Designing a minibinder against phosphoserine phosphatase

Target, a tetrapod phosphoserine phosphatase: MVSHSELRNLFCSADAVCFDVDSTVIQEEGIDELAKFCGVEDAVSEMTRQAMGGAVPFKAALTQRLALIQPSREQVQRLLAEHPPHLTPGIRELVSRLQERNVQVFLISGGFRSIVEHVASKLNIPSTNVFANRLKFYFNGEYAGFDETQPTAESGGKGKVIKLLKEKFHFKKIVMVGDGATDMEACPPADAFIGFGGNVIRQQVKDNAEWYITDFVELLGALEE

Starting binder, 63 residues: NLKEIIKILEKVILKFIEDNGIDEYKFPFFIYDDDSDEEIVEKLLKHAKKLGITDEDFKKYAQ

Modelled complex:
């Protein structure tokens, strides 16, 4: 399954479409925005860039970045209230069009569930279709780590979620859309991967994705055919 | 409002722990970023009960 024509047909007949959130559904990287809000932006941005391409184990990279930030519950809540993430142009229309066609839409993210659920609500995606990591806090709201039991906390976690979705819902055709290597590596078990470079271009994904887009209008156009 | 209730519960629990020399790590408790304020109030009340905090302790520490 290597032709662009075959990928367009698969997308248009998919049972479900899974989206990465950071730099895909939203314009930002959520952990970088949290780091900025907490005053440690530069160090965390460097670690995020070093994690680009999937060469660094996800859990290790997440642990290191969060150790620098040490975000409190109050800081996360204030970030969401004061600096909500910005939806990528075209994503609202695309998600709406997929839902009108009875395609199930999922968000699968290494980011934090409070942020991802906020995004899901703006897109009318039910919270049961959200897979994300969870920040942990002590009783007084101080940082206590993250929930390491979530599949999205591990390398290969997005693929594990897609496998679970196929088993639970008996989906035959699942498409993964994302900007990063971890999204591309989720195919398989996804049946197709579409690379998105509208917010950031990851050269490895651009070079290796059989279908690479920079504007969601390209997917809207495919659905109109 | 629920945010004020959360702060009162945190204060009561903290003061109780300090006054009674409790090793709080023997009583694991976590809040997650996706927990609602209502869920947090429920969790804090259960935690207080688990620690042995009584209504009299609440009156004492909540001021």
């Amino acid at each position: 399954m290597v032709s662009h024509s075959e990928l367009r047909n698969l997308f248009c007949s998919a049972d479900a479409v899974c989206f990465d959130v950071d730099s895909t559904v939203i314009q930002e990287e959520g952990i970088d925005e949290l780091a900025k809000f907490c005053g440690v932006e530069d160090a965390v941005s460097e670690m995020t860039r070093q994690a680009m391409g999937g060469a660094v184990p996800f859990k290790a990279a997440l642990t290191q970045r969060l150790a620098l930030i040490q975000p409190s519950r109050e800081q996360v809540q204030r970030l969401l209230a004061e600096h909500p993430p910005h939806l990528t142009p075209g994503i609202r229309e695309l998600v709406s069009r997929l839902q009108e066609r009875n395609v199930q839409v999922f968000l699968i993210s290494g980011g934090f569930r409070s942020i991802v659920e906020h995004v899901a609500s703006k897109l009318n995606i039910p919270s049961t279709n959200v897979f994300a990591n969870r920040l942990k806090f002590y009783f007084n709201g101080e940082y206590a780590g993250f929930d390491e039991t979530q599949p999205t906390a591990e390398s290969g976690g997005k693929g594990k979620v897609i496998k679970l979705l196929k088993e639970k819902f008996h989906f035959k055709k699942i498409v993964m859309v994302g900007d990063g290597a971890t999204d591309m590596e989720a195919c398989p078990p996804a049946d197709a991967f579409i690379g998105f470079g509208g917010n950031v271009i990851r050269q490895q994904v651009k070079d290796n994705a059989e279908w690479y887009i920079t504007d969601f209008v390209e997917l809207l156009g495919a659905l109109e055919e | 409002n629920l945010k004020e209730i959360i702060k009162i519960l945190e204060k009561v629990i903290l003061k109780f722990i300090e006054d009674n020399g409790i090793d709080e790590y023997k009583f694991p408790f976590f809040i997650y970023d996706d927990d609602s304020d209502e869920e947090i109030v429920e969790k804090l009340l259960k935690h207080a009960k688990k620690l042995g905090i009584t209504d009299e302790d609440f009156k004492k520490y909540a001021q």

The target site comprised a loop stretch around Arg134 to Asn140 and helical residues including Arg73, Arg113, Ser114 and Glu117. The binder's first helix rested against target Phe139, its loop residues Phe29 to Asp35 ran along the target loop, and its second helix reached target Arg73 and Phe139. All structures and binding effects described here were computed, not measured. Each candidate was made from, and compared with, the parent sequence, meaning the best design up to that point.

1. The substitution p.Asp35Trp, in the binder loop, was predicted to impair binding. Aspartate had formed a salt bridge with target Arg134, which the neutral indole only grazed. Binder Glu10 also lost contact with target Asn140, as did Ile17 and Ile31 with target Phe139, so the cost may have extended beyond the charge pair.

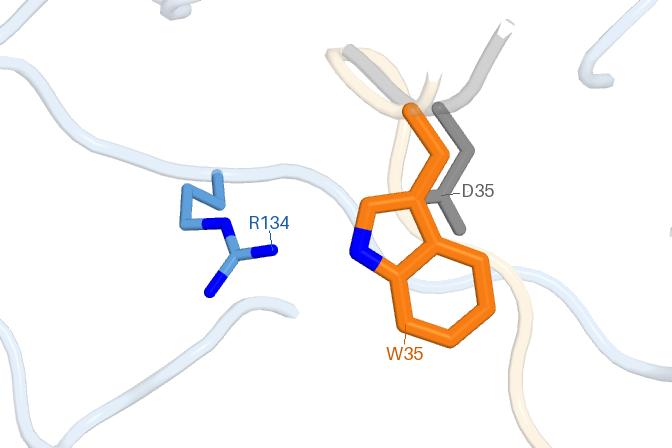
Binder p.Asp35Trp, with the old side chain in gray, the new one in orange and target Arg134 in blue. In every panel, a dashed line is a polar contact in that particular model; the text counts only contacts that most of the models share.

2. At the neighboring loop position, p.Asp34Tyr scored below the parent sequence. Aspartate had lain against target Arg113 and paired with Arg134, despite the nearby negative charge of Glu117. Tyrosine touched target Arg113, Ser114 and Glu117 but gave up the salt bridge, which apparently mattered more than relieving the repulsion.

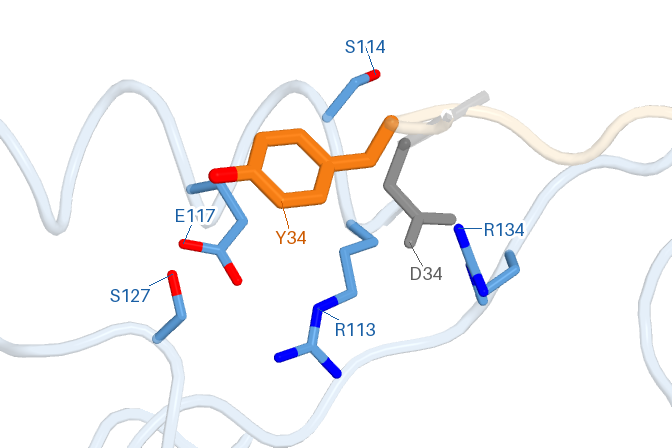
Binder p.Asp34Tyr with target Arg113, Ser114, Glu117 and Arg134.

3. Combining p.Lys3Arg in the first helix with p.Asp33Gln in the loop gave a large predicted loss. Lys3 had merely brushed target Gln77, whereas Asp33 had hydrogen-bonded to the target's Ser114 side chain and the backbone of Ser114 and Leu135. Disruption of that network was the likelier cause, but no reliable binding geometry emerged for inspection.

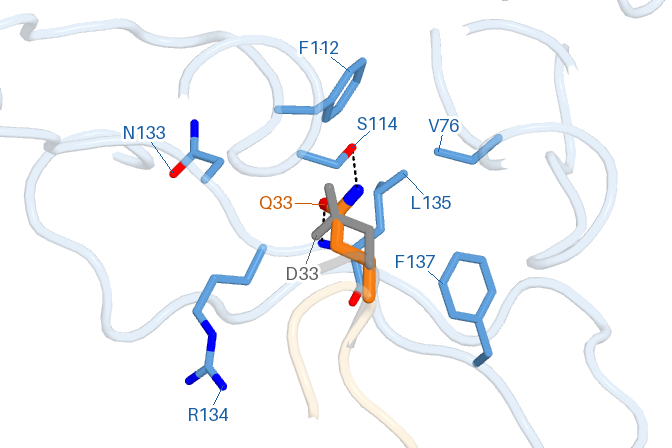
Binder p.Asp33Gln with target residues including Ser114, Leu135 and Phe137.

4. The loop substitution p.Ile31Leu scored level with the parent sequence and was not kept. The backbone hydrogen bond to target Phe137 survived, as expected for a bond that needs no particular side chain. Packing against target Phe139 disappeared at no evident cost.

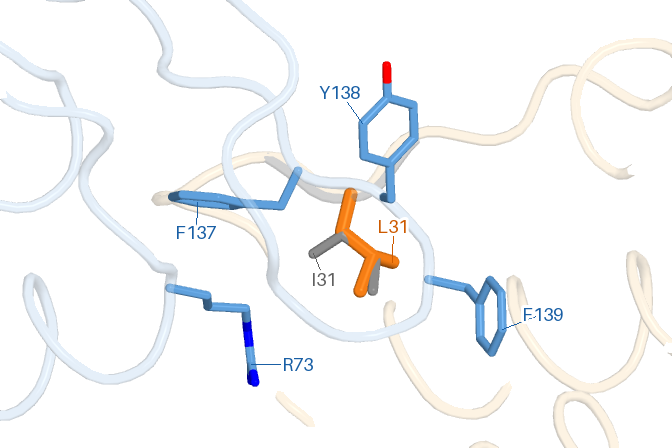
Binder p.Ile31Leu with target Arg73, Phe137, Tyr138 and Phe139.

5. A candidate with two loop substitutions, p.Phe29Ile and p.Asp33Leu, greatly underperformed in silico. Position 29 still touched target Phe139. Leu33, however, lost all of the aspartate's hydrogen bonds and lay against target Arg73, Val76, Gln77 and Ser114, while binder Asp37 and Ile40 let go of Arg73. A nonpolar group at a polar anchor was the probable problem, although neither substitution was tested alone.

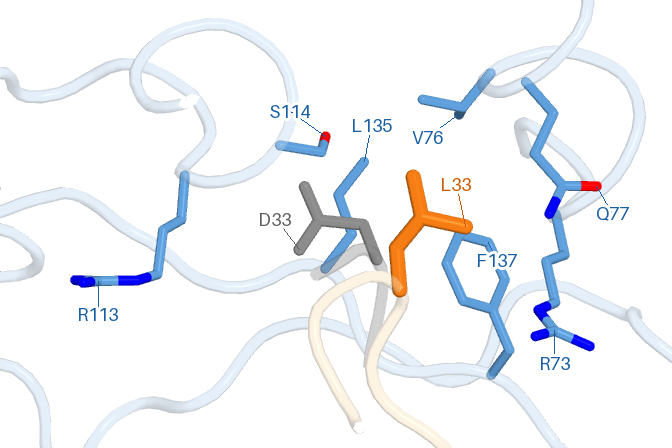
Binder p.Asp33Leu with target residues including Arg73, Val76, Gln77 and Ser114.

6. The calculation disfavored p.Asp33Glu. Glutamate kept the charge and the hydrogen bonds to target Ser114 and Leu135, and added a bond to the Arg113 backbone. Elsewhere, binder Glu10, Ile40 and Leu44 lost contact with target Asn140, Arg73 and Phe139, respectively. Accommodating the extra methylene may have displaced both helices.

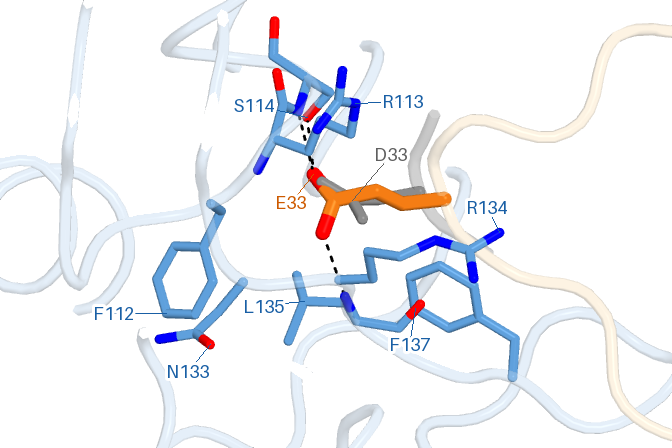
Binder p.Asp33Glu with target residues including Arg113, Ser114 and Leu135.

7. On its own, p.Lys3Arg left predicted binding essentially unchanged and was set aside. Arginine, like lysine, made only glancing contact with target Gln77. This pointed to the glutamine at position 33 as the source of the loss in candidate 3.

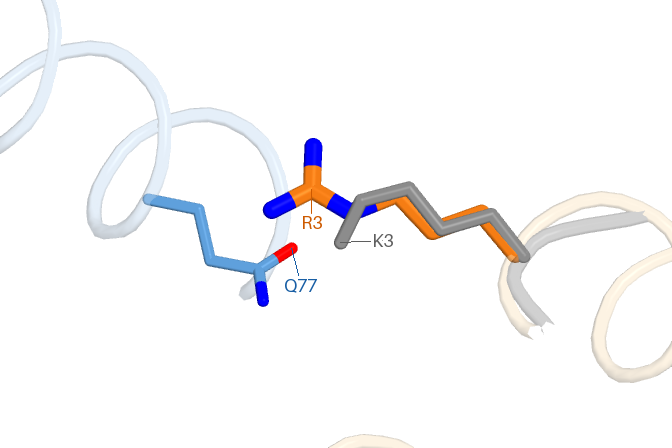
Binder p.Lys3Arg with target Gln77.

8. Together, p.Lys3Gln and p.Asp33His scored far below the parent sequence. The binder could not be placed with confidence, leaving its new contacts unknown. A bulky, mostly neutral imidazole would poorly mimic a small carboxylate beside target Ser114 and Leu135, though a contribution from position 3 could not be excluded.

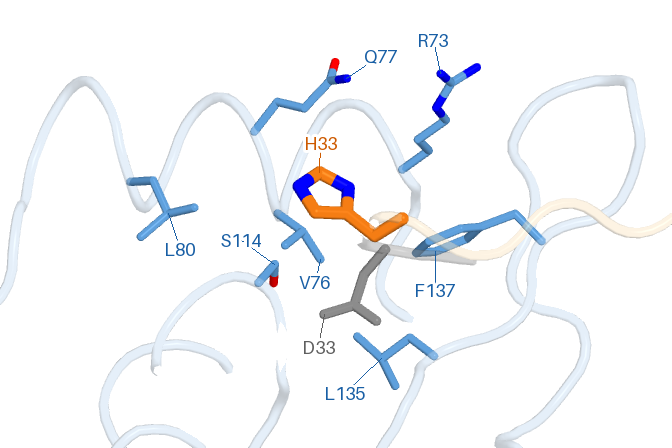
Binder p.Asp33His with target residues including Arg73, Ser114, Leu135 and Phe137.

9. The first-helix pair p.Glu10Gln and p.Ile13Leu was neutral in silico and was not retained. Position 10 stayed against target Asn140 and exchanged packing on Phe139 for a hydrogen bond to its backbone. Leu13 preserved the hydrophobic contact with target Phe139, while binder Ile31 lost its own. These exchanges seemed either minor or balanced.

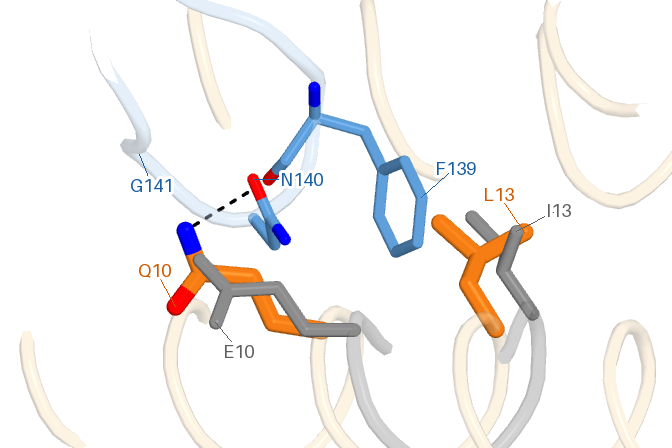
Binder p.Glu10Gln and p.Ile13Leu with target Phe139, Asn140 and Gly141.

10. In the loop, p.Tyr32Glu with p.Asp34Gln was predicted to impair binding severely. Tyr32 had rested on target Arg134, Lys136 and Asp147. Glu32 gained a salt bridge to Arg134 but brought negative charge close to Asp147. Gln34 hydrogen-bonded to target Glu117 and surrendered its position's bridge to Arg134. Repulsion, the missing aromatic ring and reduced packing around target Phe139 could all have contributed.

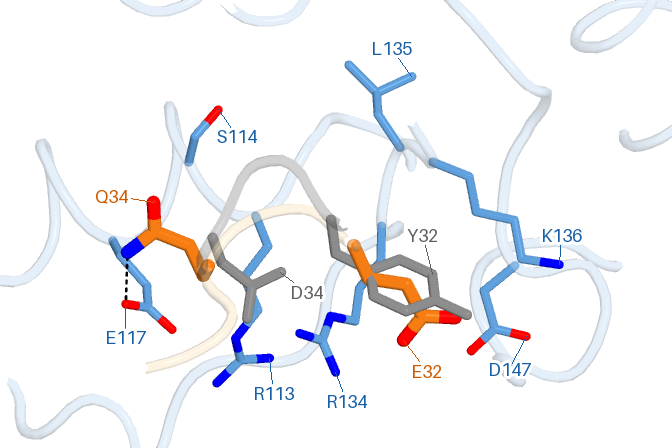
Binder p.Tyr32Glu and p.Asp34Gln with target residues including Glu117, Arg134, Lys136 and Asp147.

11. The candidate carrying p.Leu14Glu in the first helix and p.Lys26Arg in the loop outperformed the parent sequence in silico. Glu14 lay against target Phe139 as leucine had, presumably through its methylene groups, and position 26 had no persistent target contact before or after. Binder Phe29 newly touched target Tyr138, but the contacts did not clearly explain the gain or assign it to either substitution. Both entered the parent sequence.

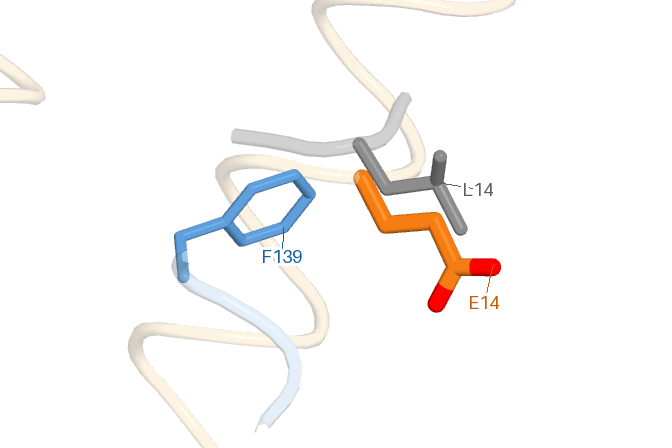
Binder p.Leu14Glu with target Phe139.

12. In the second helix, p.Ile40Val produced a predicted gain and was carried forward. Valine, shorter by one carbon, still leaned on target Arg73. New hydrogen bonds joined binder Lys3 and Asp37 to target Gln77, and the binder's Asp35 backbone to Arg73, although Phe29 left target Tyr138. The smaller side chain may have let the binder settle closer to this target helix.

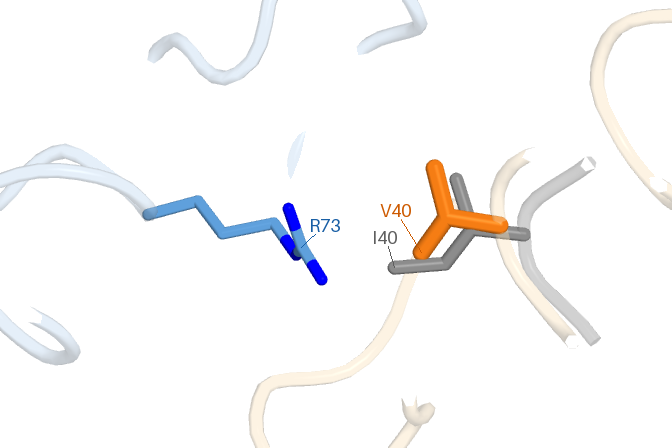
Binder p.Ile40Val with target Arg73.

13. Pairing p.Ile13Leu in the first helix with p.Phe30Ile in the loop made no appreciable difference to the calculation, and the parent sequence stood. Leu13 maintained contact with target Phe139. Phe30 had spanned target Lys136, Tyr138 and Ala144, whereas isoleucine reached only Lys136, suggesting that the ring's wider coverage was dispensable.

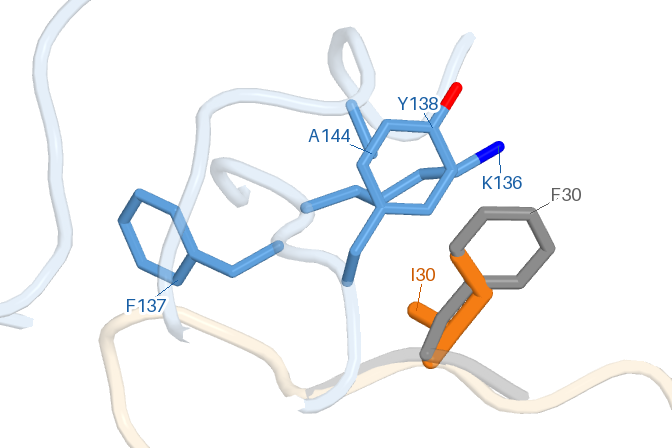
Binder p.Phe30Ile with target Lys136, Phe137, Tyr138 and Ala144.

14. Taken alone, p.Glu10Gln scored about the same as the parent sequence and was not adopted. Glutamine stayed against target Asn140 and again hydrogen-bonded to the Phe139 backbone. The bond between binder Asp35 and target Arg73 was lost, possibly offsetting any benefit.

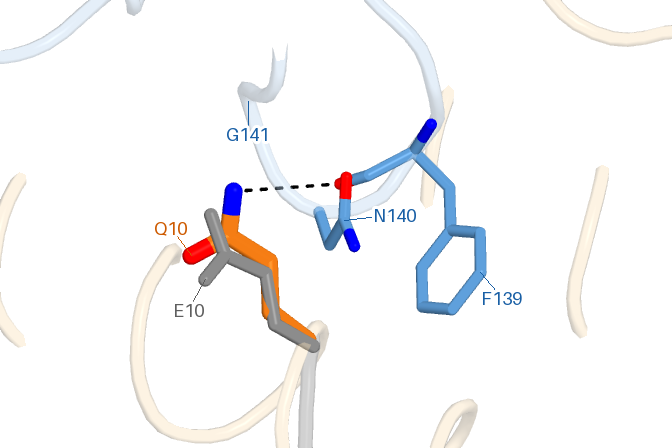
Binder p.Glu10Gln with target Phe139, Asn140 and Gly141.

15. The combination of p.Glu10Ser and p.Asp34Leu was disfavored by the calculation. Ser10 traded contact with target Asn140 for a hydrogen bond to the Phe139 backbone. Leu34 touched target Arg113 and Glu117 but could not pair with Arg134. That missing salt bridge, shared with candidates 2 and 10, was a plausible cause, although the serine's effect was not isolated.

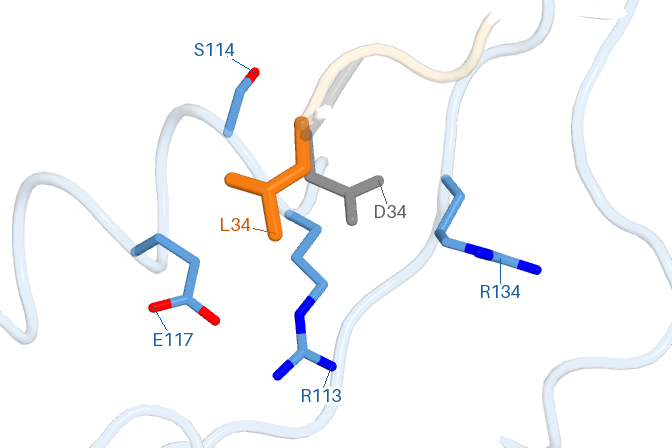
Binder p.Asp34Leu with target Arg113, Ser114, Glu117 and Arg134.

16. By itself, p.Phe30Ile brought neither a predicted gain nor a loss, and it was not kept. Isoleucine again held target Lys136 while releasing Tyr138 and Ala144, and binder Asp35 lost its bond to target Arg73. As in candidate 13, a smaller hydrophobic side chain appeared sufficient.

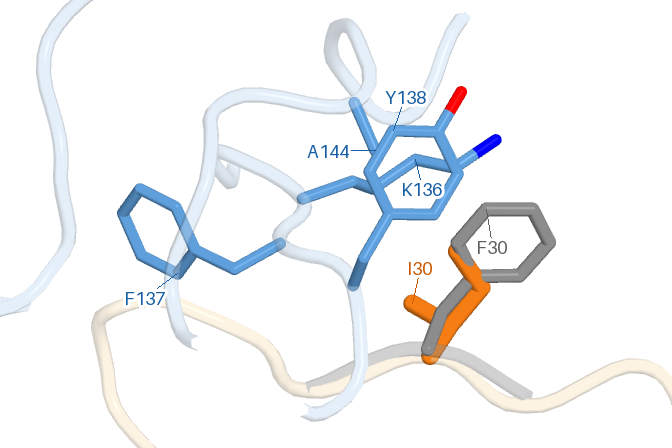
Binder p.Phe30Ile beside target Lys136, Phe137, Tyr138 and Ala144.

The best design was candidate 12, which carried p.Leu14Glu, p.Lys26Arg and p.Ile40Val. It scored far above the starting binder in silico, and its interface was predicted with confidence.

Final binder: NLKEIIKILEKVIEKFIEDNGIDEYRFPFFIYDDDSDEEVVEKLLKHAKKLGITDEDFKKYAQ

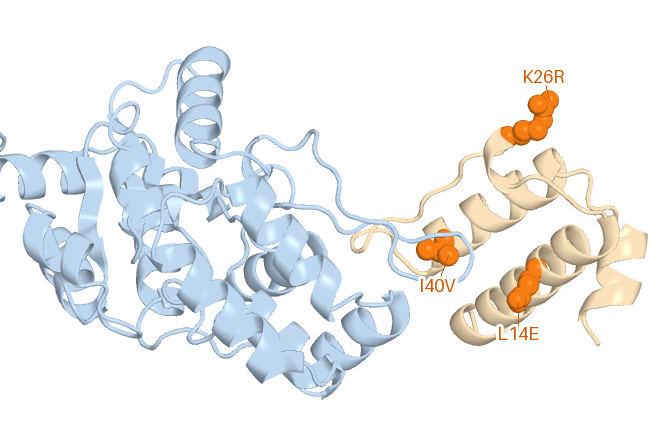
The whole final complex, with the target in pale blue, the binder in pale orange and side chains that differ from the start as orange spheres.

Above all, the predictions favored aspartate at binder position 33, where a short carboxylate could hydrogen-bond to target Ser114 and Leu135. Every candidate that replaced it scored lower, even with glutamate. They also favored Asp34 paired with target Arg134, and aspartate over tryptophan at position 35. Tyrosine remained the safer choice at position 32, since an acid there approached target Asp147, although that evidence came from a double substitution.

Around target Phe139, the favored design supplied hydrophobic Ile13, Ile17, Phe29, Ile31 and Leu44, with the backbone of position 31 bonded to target Phe137. Glu14 also met Phe139 and was favored together with Arg26. Facing target Arg73 and Gln77, the calculation preferred compact valine to isoleucine at position 40, alongside the acidic Asp37. Positions 3, 10, 13, 30 and 31 tolerated broadly similar side chains without predicted benefit. The substitutions to avoid, by these predictions, were those that replaced the loop aspartates at positions 33 to 35, even when the new side chain touched more of the target.